User: The target is a flavodoxin domain-containing protein from Dietzia.

Target sequence: MNALVVYESAWGNPRLVAEAISDGLSPHLTAEVVAAHEAPPLAELTVDLLVVGAPTHAFGLPRDGTREDAHARGGELIPSGVREWLDAAGPASLAVATFDTHVRHPDLPGHAGKKAAKKLRKLGCHP

Starting minibinder: RPYMETFTIVLDADDPEARLAEAGRILGRLILLYVARARDRGGPPDDEPPTFTPEQLRAALAEAEAQ

Here is the predicted structure of the unmutated complex.
């Protein structure tokens, strides 16, 4: 069984979590980790499990404005991320899980993982 | 059957990398174990994703493995 973990990270926390998820899967699944801007198109994936993760920004998944805010505060500038990867995707039928990291301060509204899961369900993916 | 679950990991700004790595490994194990039971442990309502500190992830895994 194979898995792919796709992540977006400006500060390193979601990347660290994504890599650790791969370690936790590895006794039972062969897992690879890739940043969203380097990931293959969703419709081309043949893995048994897709895990998608992102930091929670205001009202959910990062977007251009919130990524610029993160960069202004010292984070890496990410040219495109999970939102764009999913919005460009065609239909797919993959088993999926999502995660987000939520920093207690500032406590932003929304859940990036929930937004990613909603997009994946709309594309045909399933629990 | 494959199962989709959404997980929120709550962090403090100064959490050490070792805590994040442990949380991630535990989450990988929970995904493998079809973790539907986060709600049963008093998690959020069905239309909200479960939210975990690293300590809560450890407890969820222990409970799932006991079943």
């Amino acid at each position: 069984m194979n898995a792919l973990v796709v992540y977006e990270s400006a500060w390193g926390n979601p990347r660290l979590v994504a890599e650790a998820i791969s370690d936790g899967l590895s006794p039972h699944l062969t897992a690879e980790v890739v940043a969203a801007h380097e990931a293959p198109p969703l419709a081309e994936l043949t893995v048994d499990l897709l895990v998608v993760g992102a930091p929670t920004h205001a009202f959910g998944l990062p977007r251009d404005g919130t990524r610029e805010d993160a960069h202004a505060r010292g984070g890496e500038l990410i040219p495109s991320g999970v939102r764009e990867w999913l919005d460009a995707a065609g239909p797919a039928s993959l088993a999926v899980a999502t995660f987000d990291t939520h920093v207690r301060h500032p406590d932003l509204p929304g859940h990036a993982g929930k937004k990613a899961a909603k997009k994946l369900r709309k594309l045909g993916c399933h629990p | 059957r494959p199962y989709m679950e959404t997980f929120t990991i709550v962090l403090d700004a100064d959490d050490p990398e070792a805590r994040l790595a442990e949380a991630g490994r535990i989450l990988g194990r929970l995904i493998l174990l079809y973790v539907a039971r986060a709600r049963d442990r008093g998690g959020p309502p069905d239309d909200e994703p479960p939210t975990f500190t690293p300590e809560q992830l450890r407890a969820a895994l222990a409970e799932a493995e006991a079943q």

All structures and binding outcomes here are computer predictions, not measurements.

Binder Y3 rests on target P127, L27 sits against target I21 and F99, and E48 grazes target K114. Would Y3A+L27M+E48K help or hurt the interaction?

Model: Neither, really: predicted binding is similar, so the starting design remains the baseline. M27 keeps both of leucine's partners, suggesting that either hydrophobic side chain fits. A3 and K48 make no lasting contact, and binder E5 and T6 lose hydrogen bonds to target T98.

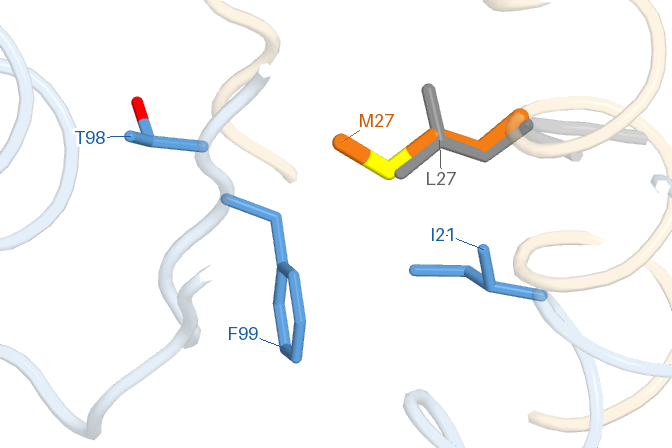
L27M beside target I21, T98 and F99, with the old side chain gray, the new one orange and target residues blue. Here and below, any dashes link polar atoms that lie close in one sampled model; only those that persist from model to model count as bonds in the text.

User: Binder Y3 touches target P127, G24 skims target V17, A20 and I21, and P49 lies against target H111 and K114. Does Y3R+G24E+P49V make the association less stable?

Model: Yes, it is predicted to be less stable, and the baseline stays. No reliable binding arrangement emerges, so new contacts are unknown. Forcing a charged glutamate against a hydrophobic patch could be responsible, but the mutations cannot be separated.

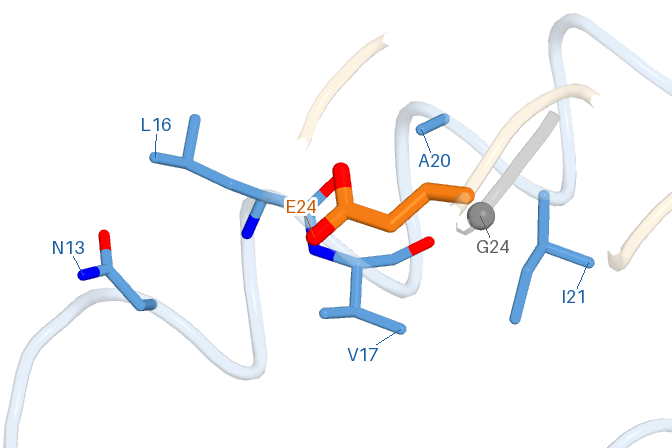
G24E with target N13, L16, V17, A20 and I21.

User: On the binder's first helix, R25 contacts target A20 and D23, G28 lies near target I21, G24 and L25, and I31 meets target L49, V51 and A97. Does R25H+G28M+I31L retain, exceed or fall short of baseline binding?

Model: It falls short in the prediction and is dropped. Again, the binder cannot be placed with confidence. One possibility is that methionine needs more room than the closely approaching helices leave at position 28.

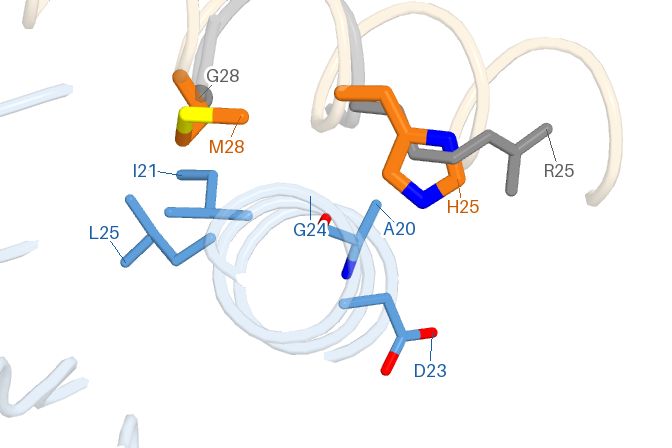
R25H+G28M with target A20, I21, D23, G24 and L25.

User: Binder E5 pairs its backbone with target T98, E17 touches target L16, and L20 contacts target N13 and L16. Verdict on E5D+E17D+L20F?

Model: Neutral for predicted binding, leaving the baseline unchanged. Those contacts persist, while D5 adds target P127 and F20 adds target V17. Binder R19 also approaches target R104, and repulsion between these positive charges may offset the extra packing.

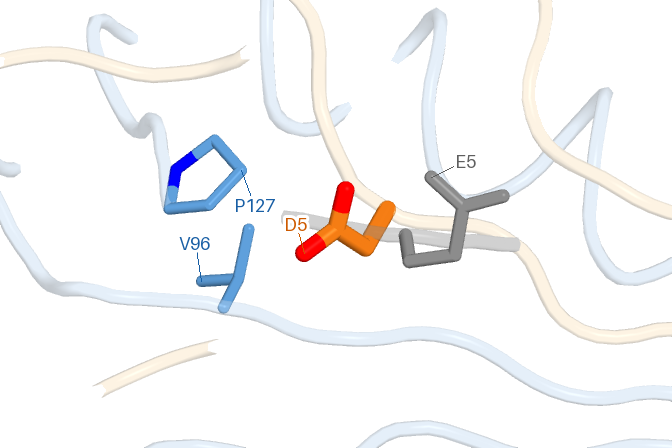
E5D with target V96 and P127.

User: Binder P2, just before the first strand, only brushes target H126 and P127. Classify P2G as affinity-enhancing, affinity-reducing or neutral.

Model: Affinity-enhancing, as modelled, and it becomes the baseline. G2 forms a backbone hydrogen bond with target H126. Neighbouring Y3 now bonds to the backbone of target V96 and settles against A95 and V96. Removing proline's rigid ring probably lets the strand pairing extend, outweighing some lost packing on target V17 and F99.

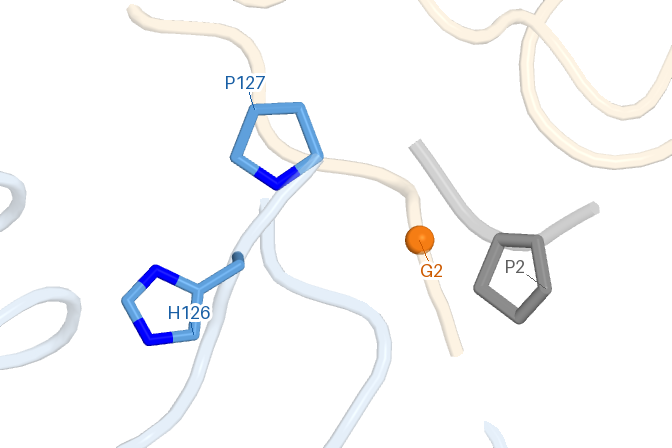
P2G near target H126 and P127, with the old binder superimposed on the new pose.

User: Binder Y3 now nestles against target L49, A95 and V96, E5 pairs with target V96 and T98, and L32 contacts target L25, H28 and L29. Would Y3K+E5T+L32I help or hurt?

Model: Hurt, according to the prediction, so the baseline holds. K3 merely grazes target R121 and P127. T5 touches target A97 and keeps the T98 bond, but neither residue pairs with V96, and I32 loses target L29. The end of the strand may be loosening without its aromatic anchor.

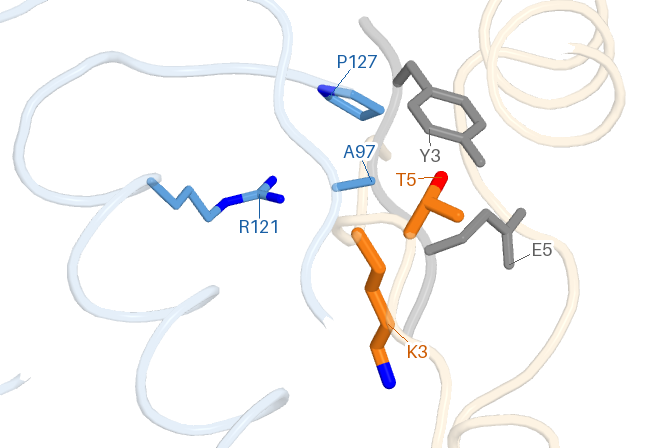
Y3K+E5T near target A97, R121 and P127, with the old binder overlaid on the new pose.

User: Binder T6 hydrogen-bonds to target T98 and touches G113 and K114. Binder V35 scarcely reaches target L49, and T51 has no regular partner. Does T6V+V35L+T51R make the association less stable?

Model: No, the computed association becomes more stable, and all three mutations carry forward. V6 keeps the packing without the hydrogen bond, and L35 skims target L29 and A95. R51 forms a salt bridge with target D107 and leans on H111, while binder Y3 gains a backbone bond to target H126. The new charge pair plausibly contributes, though it is not tested alone.

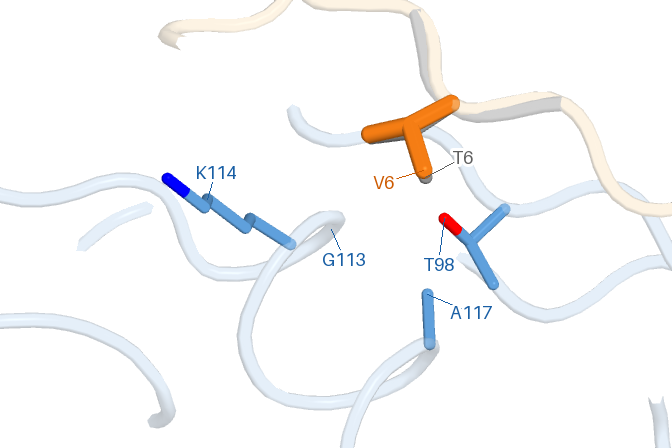
T6V with target T98, G113, K114 and A117.

User: Binder Y3 contacts target L49, A95 and V96, with backbone bonds to V96 and H126. Binder E17 touches target L16, and L32 meets target L25, H28 and L29. Does Y3R+E17P+L32Y retain, exceed or fall short of baseline binding?

Model: It is predicted to fall short and is set aside. R3 loses tyrosine's packing and both bonds, P17 hardly reaches target L16, and Y32 gives up target L25. As with lysine, a flexible, charged side chain at position 3 seems a poor substitute for the ring, although the other mutations may share the blame.

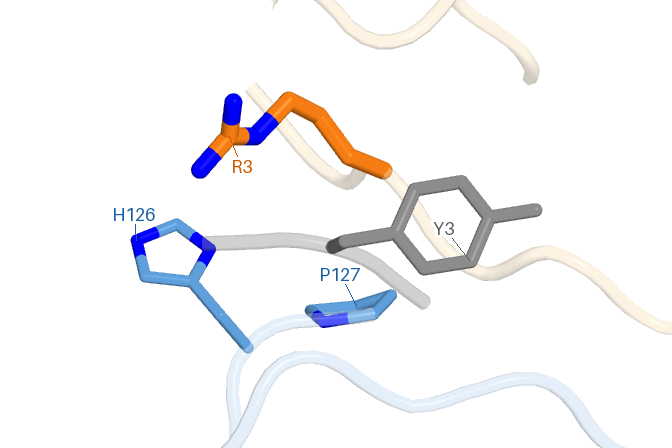
Y3R near target H126 and P127, with the old binder superimposed on the new pose.

User: Binder Y3 and L32 still have those contacts, and I26 has no consistent one. Verdict on Y3F+I26A+L32F?

Model: Beneficial in the prediction, giving a new baseline. F3 preserves tyrosine's packing and backbone bonds, so the hydroxyl appears dispensable on this hydrophobic patch. F32 lies against target H28 and L29, and A26 stays off the interface. With no contacts gained, the improvement has no clear explanation.

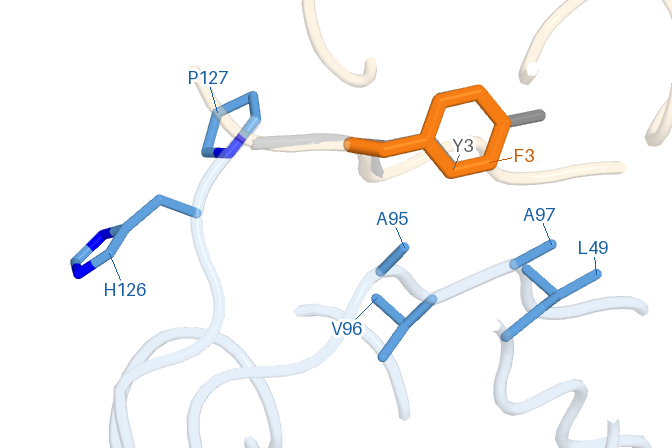
Y3F with target L49, A95, V96, A97, H126 and P127.

User: In a binder loop, P44 brushes target R121, P45 has no steady partner, and P49 rests on target H111 and K114. How would you classify P44A+P45R+P49L?

Model: Affinity-enhancing by prediction, so it becomes the baseline. None of the new residues holds onto the target. However, binder E48 gains a salt bridge to target K114, replacing hydrogen bonds from the backbones of binder D46 and D47. Removing the prolines may free the loop to rearrange.

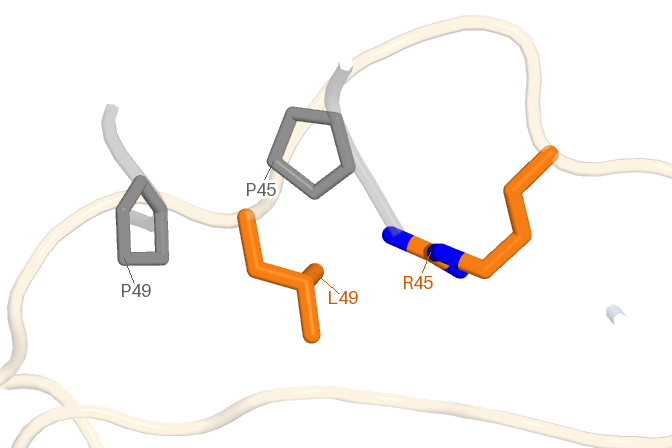
P49L+P45R, with the old binder overlaid on the new pose and no target residue near enough to draw.

User: Binder R1 and P16 lack stable target contacts, while E17 touches target L16. Would R1P+P16T+E17D help or hurt?

Model: Hurt: predicted binding weakens, and the baseline stays. D17 still touches target L16. Elsewhere, packing is gained on target V17, N13 and R104, while binder L27 loses target F99. These mixed changes do not explain the decline.

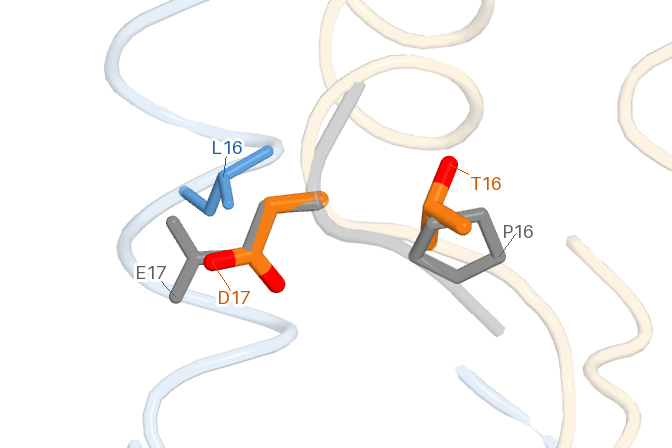
E17D+P16T with target L16.

User: Binder G2 now only skims target H126 and P127. Binder F7 pairs with target T98 and D100 and contacts F99, and R29 rests on target G24. Does G2K+F7Y+R29I make the association less stable?

Model: Yes, the modelled association is less stable, so the variant is dropped. K2 presses against target H126 and P127, and Y7 and I29 keep the existing contacts. But binder F3 loses its bond to target H126, M4 loses target P127, and L27 loses target F99. Added bulk at position 2 or the hydroxyl at 7 may unsettle these residues.

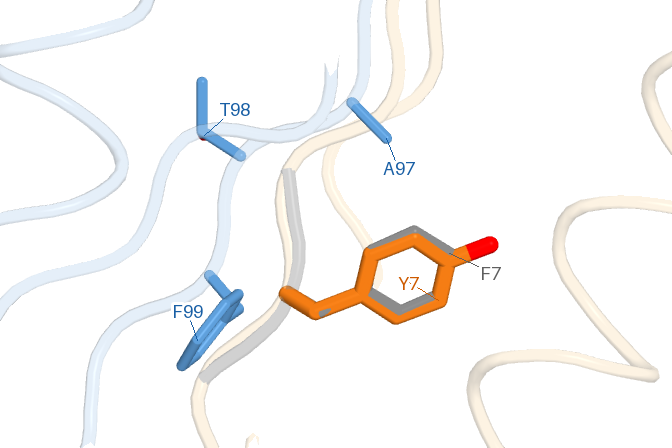
F7Y with target A97, T98 and F99.

User: Binder T8 touches and hydrogen-bonds to target D100, I9 pairs with target D100 and H102, and F32 meets target H28 and L29. Does T8S+I9V+F32Y retain, exceed or fall short of baseline binding?

Model: Predicted binding falls short, and the baseline holds. The hydrogen bonds survive and Y32 keeps both partners, but S8 no longer packs against target D100. Trimming a methyl group from each strand residue may loosen the fit, though a cost from Y32 cannot be excluded.

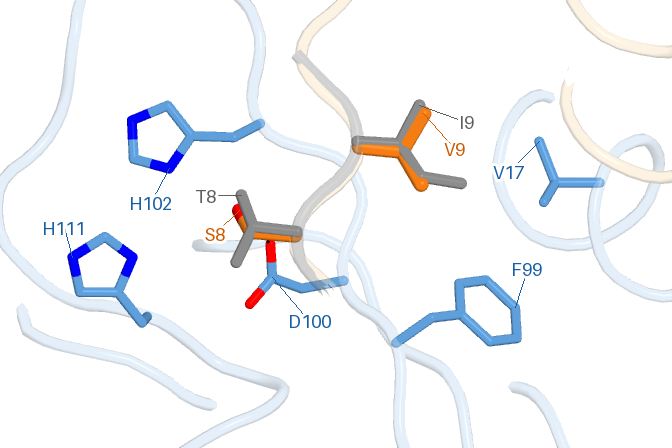
I9V+T8S with target V17, F99, D100, H102 and H111.

User: Binder E17 sits against target L16. Verdict on E17D alone?

Model: Neutral, as computed, so E17 stays. D17 keeps that contact, and binder I31 picks up target V51. Either acidic side chain seems adequate, which suggests that the decline with R1P+P16T+E17D involves R1P, P16T or the combination.

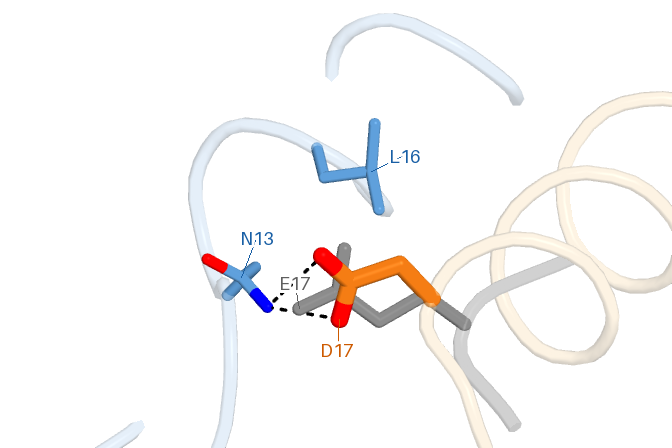
E17D with target N13 and L16.

User: Binder T8 bonds to target D100, L11 touches target T101 and pairs with H102 and R104, and F32 contacts target H28 and L29. How would you classify T8Q+L11D+F32L?

Model: Affinity-reducing, by a large predicted margin, and it is discarded. Q8 hydrogen-bonds to target D100, H102 and H111, and L32 regains target L25. D11 bonds to target N13 but loses the T101 packing and the R104 backbone bond. Stripping water from a charged aspartate may cost more than the added hydrogen bonds repay, though L11D is not isolated here.

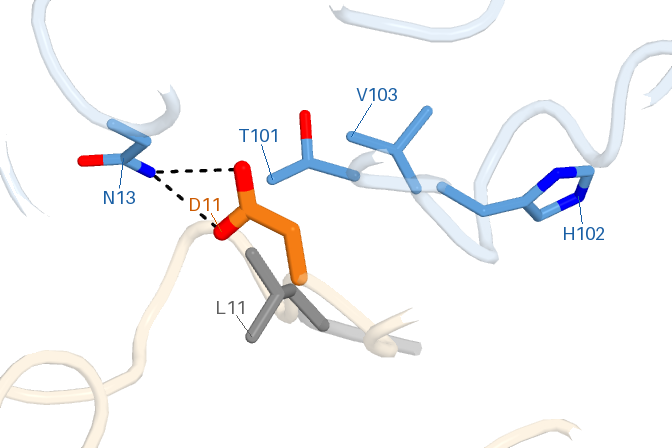
L11D with target N13, T101, H102 and V103.

User: Binder A13 grazes target V103, while A23 and P50 have no persistent contacts. Would A13P+A23G+P50Q help or hurt?

Model: Help, the prediction says, and the variant is kept. None of the new residues steadily touches the target. Binder T8 gains packing on target H102 and a hydrogen bond to H111, and I9 regains target V17, although D12 loses its salt bridge to target R104. Proline might steady the loop after the strand, but the cause is uncertain.

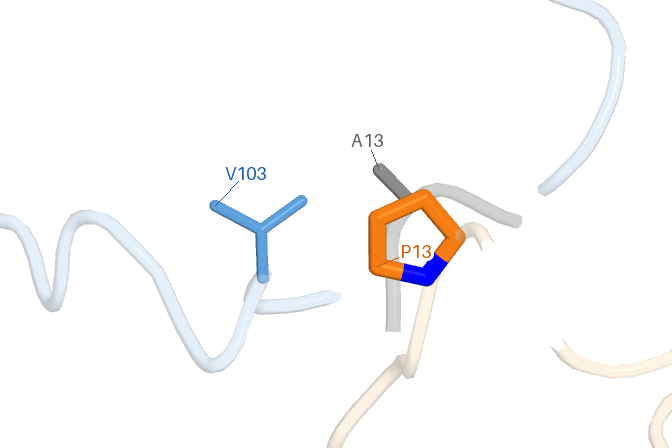
A13P with target V103.

User: Which design is best overall?

Model: That last variant, which carries P2G+Y3F+T6V+A13P+A23G+I26A+L32F+V35L+P44A+P45R+P49L+P50Q+T51R. It is predicted to bind far better than the starting design, with a confidently modelled interface.

Final sequence: RGFMEVFTIVLDPDDPEARLAEGGRALGRLIFLYLARARDRGGARDDELQRFTPEQLRAALAEAEAQ

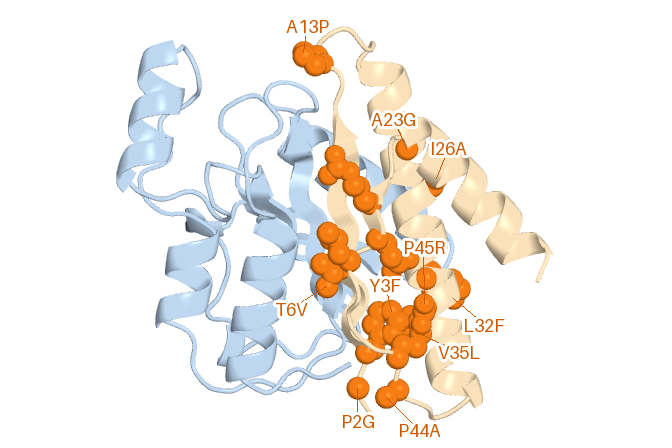
The final complex, with the target pale blue, the binder pale orange and side chains that differ from the start as orange spheres.

User: What does this target want from a binder?

Model: The predictions favor a strand, binder residues 3 to 11, that pairs its backbone with target V96, T98, D100, H102 and R104. Glycine just before it is the only improvement traced to a single mutation. The other preferences are inferred from grouped mutations and contacts.

Along the strand, they point to an aromatic ring at position 3 against target L49, A95 and V96, hydrophobic side chains at 4, 6, 7, 9 and 11, and threonine at 8 beside target D100 and H111. On the binder helix, they favor nonpolar residues at 20, 27, 31 and 32, with glycine at 24 and 28 where the target comes close. At the edges, a loop with fewer prolines and charges complementary to target D107, K114 or R121 appear useful.

They argue against lysine or arginine at binder position 3, bulk at 2, 24 or 28, shortening both 8 and 9, and especially the combination that places aspartate at 11.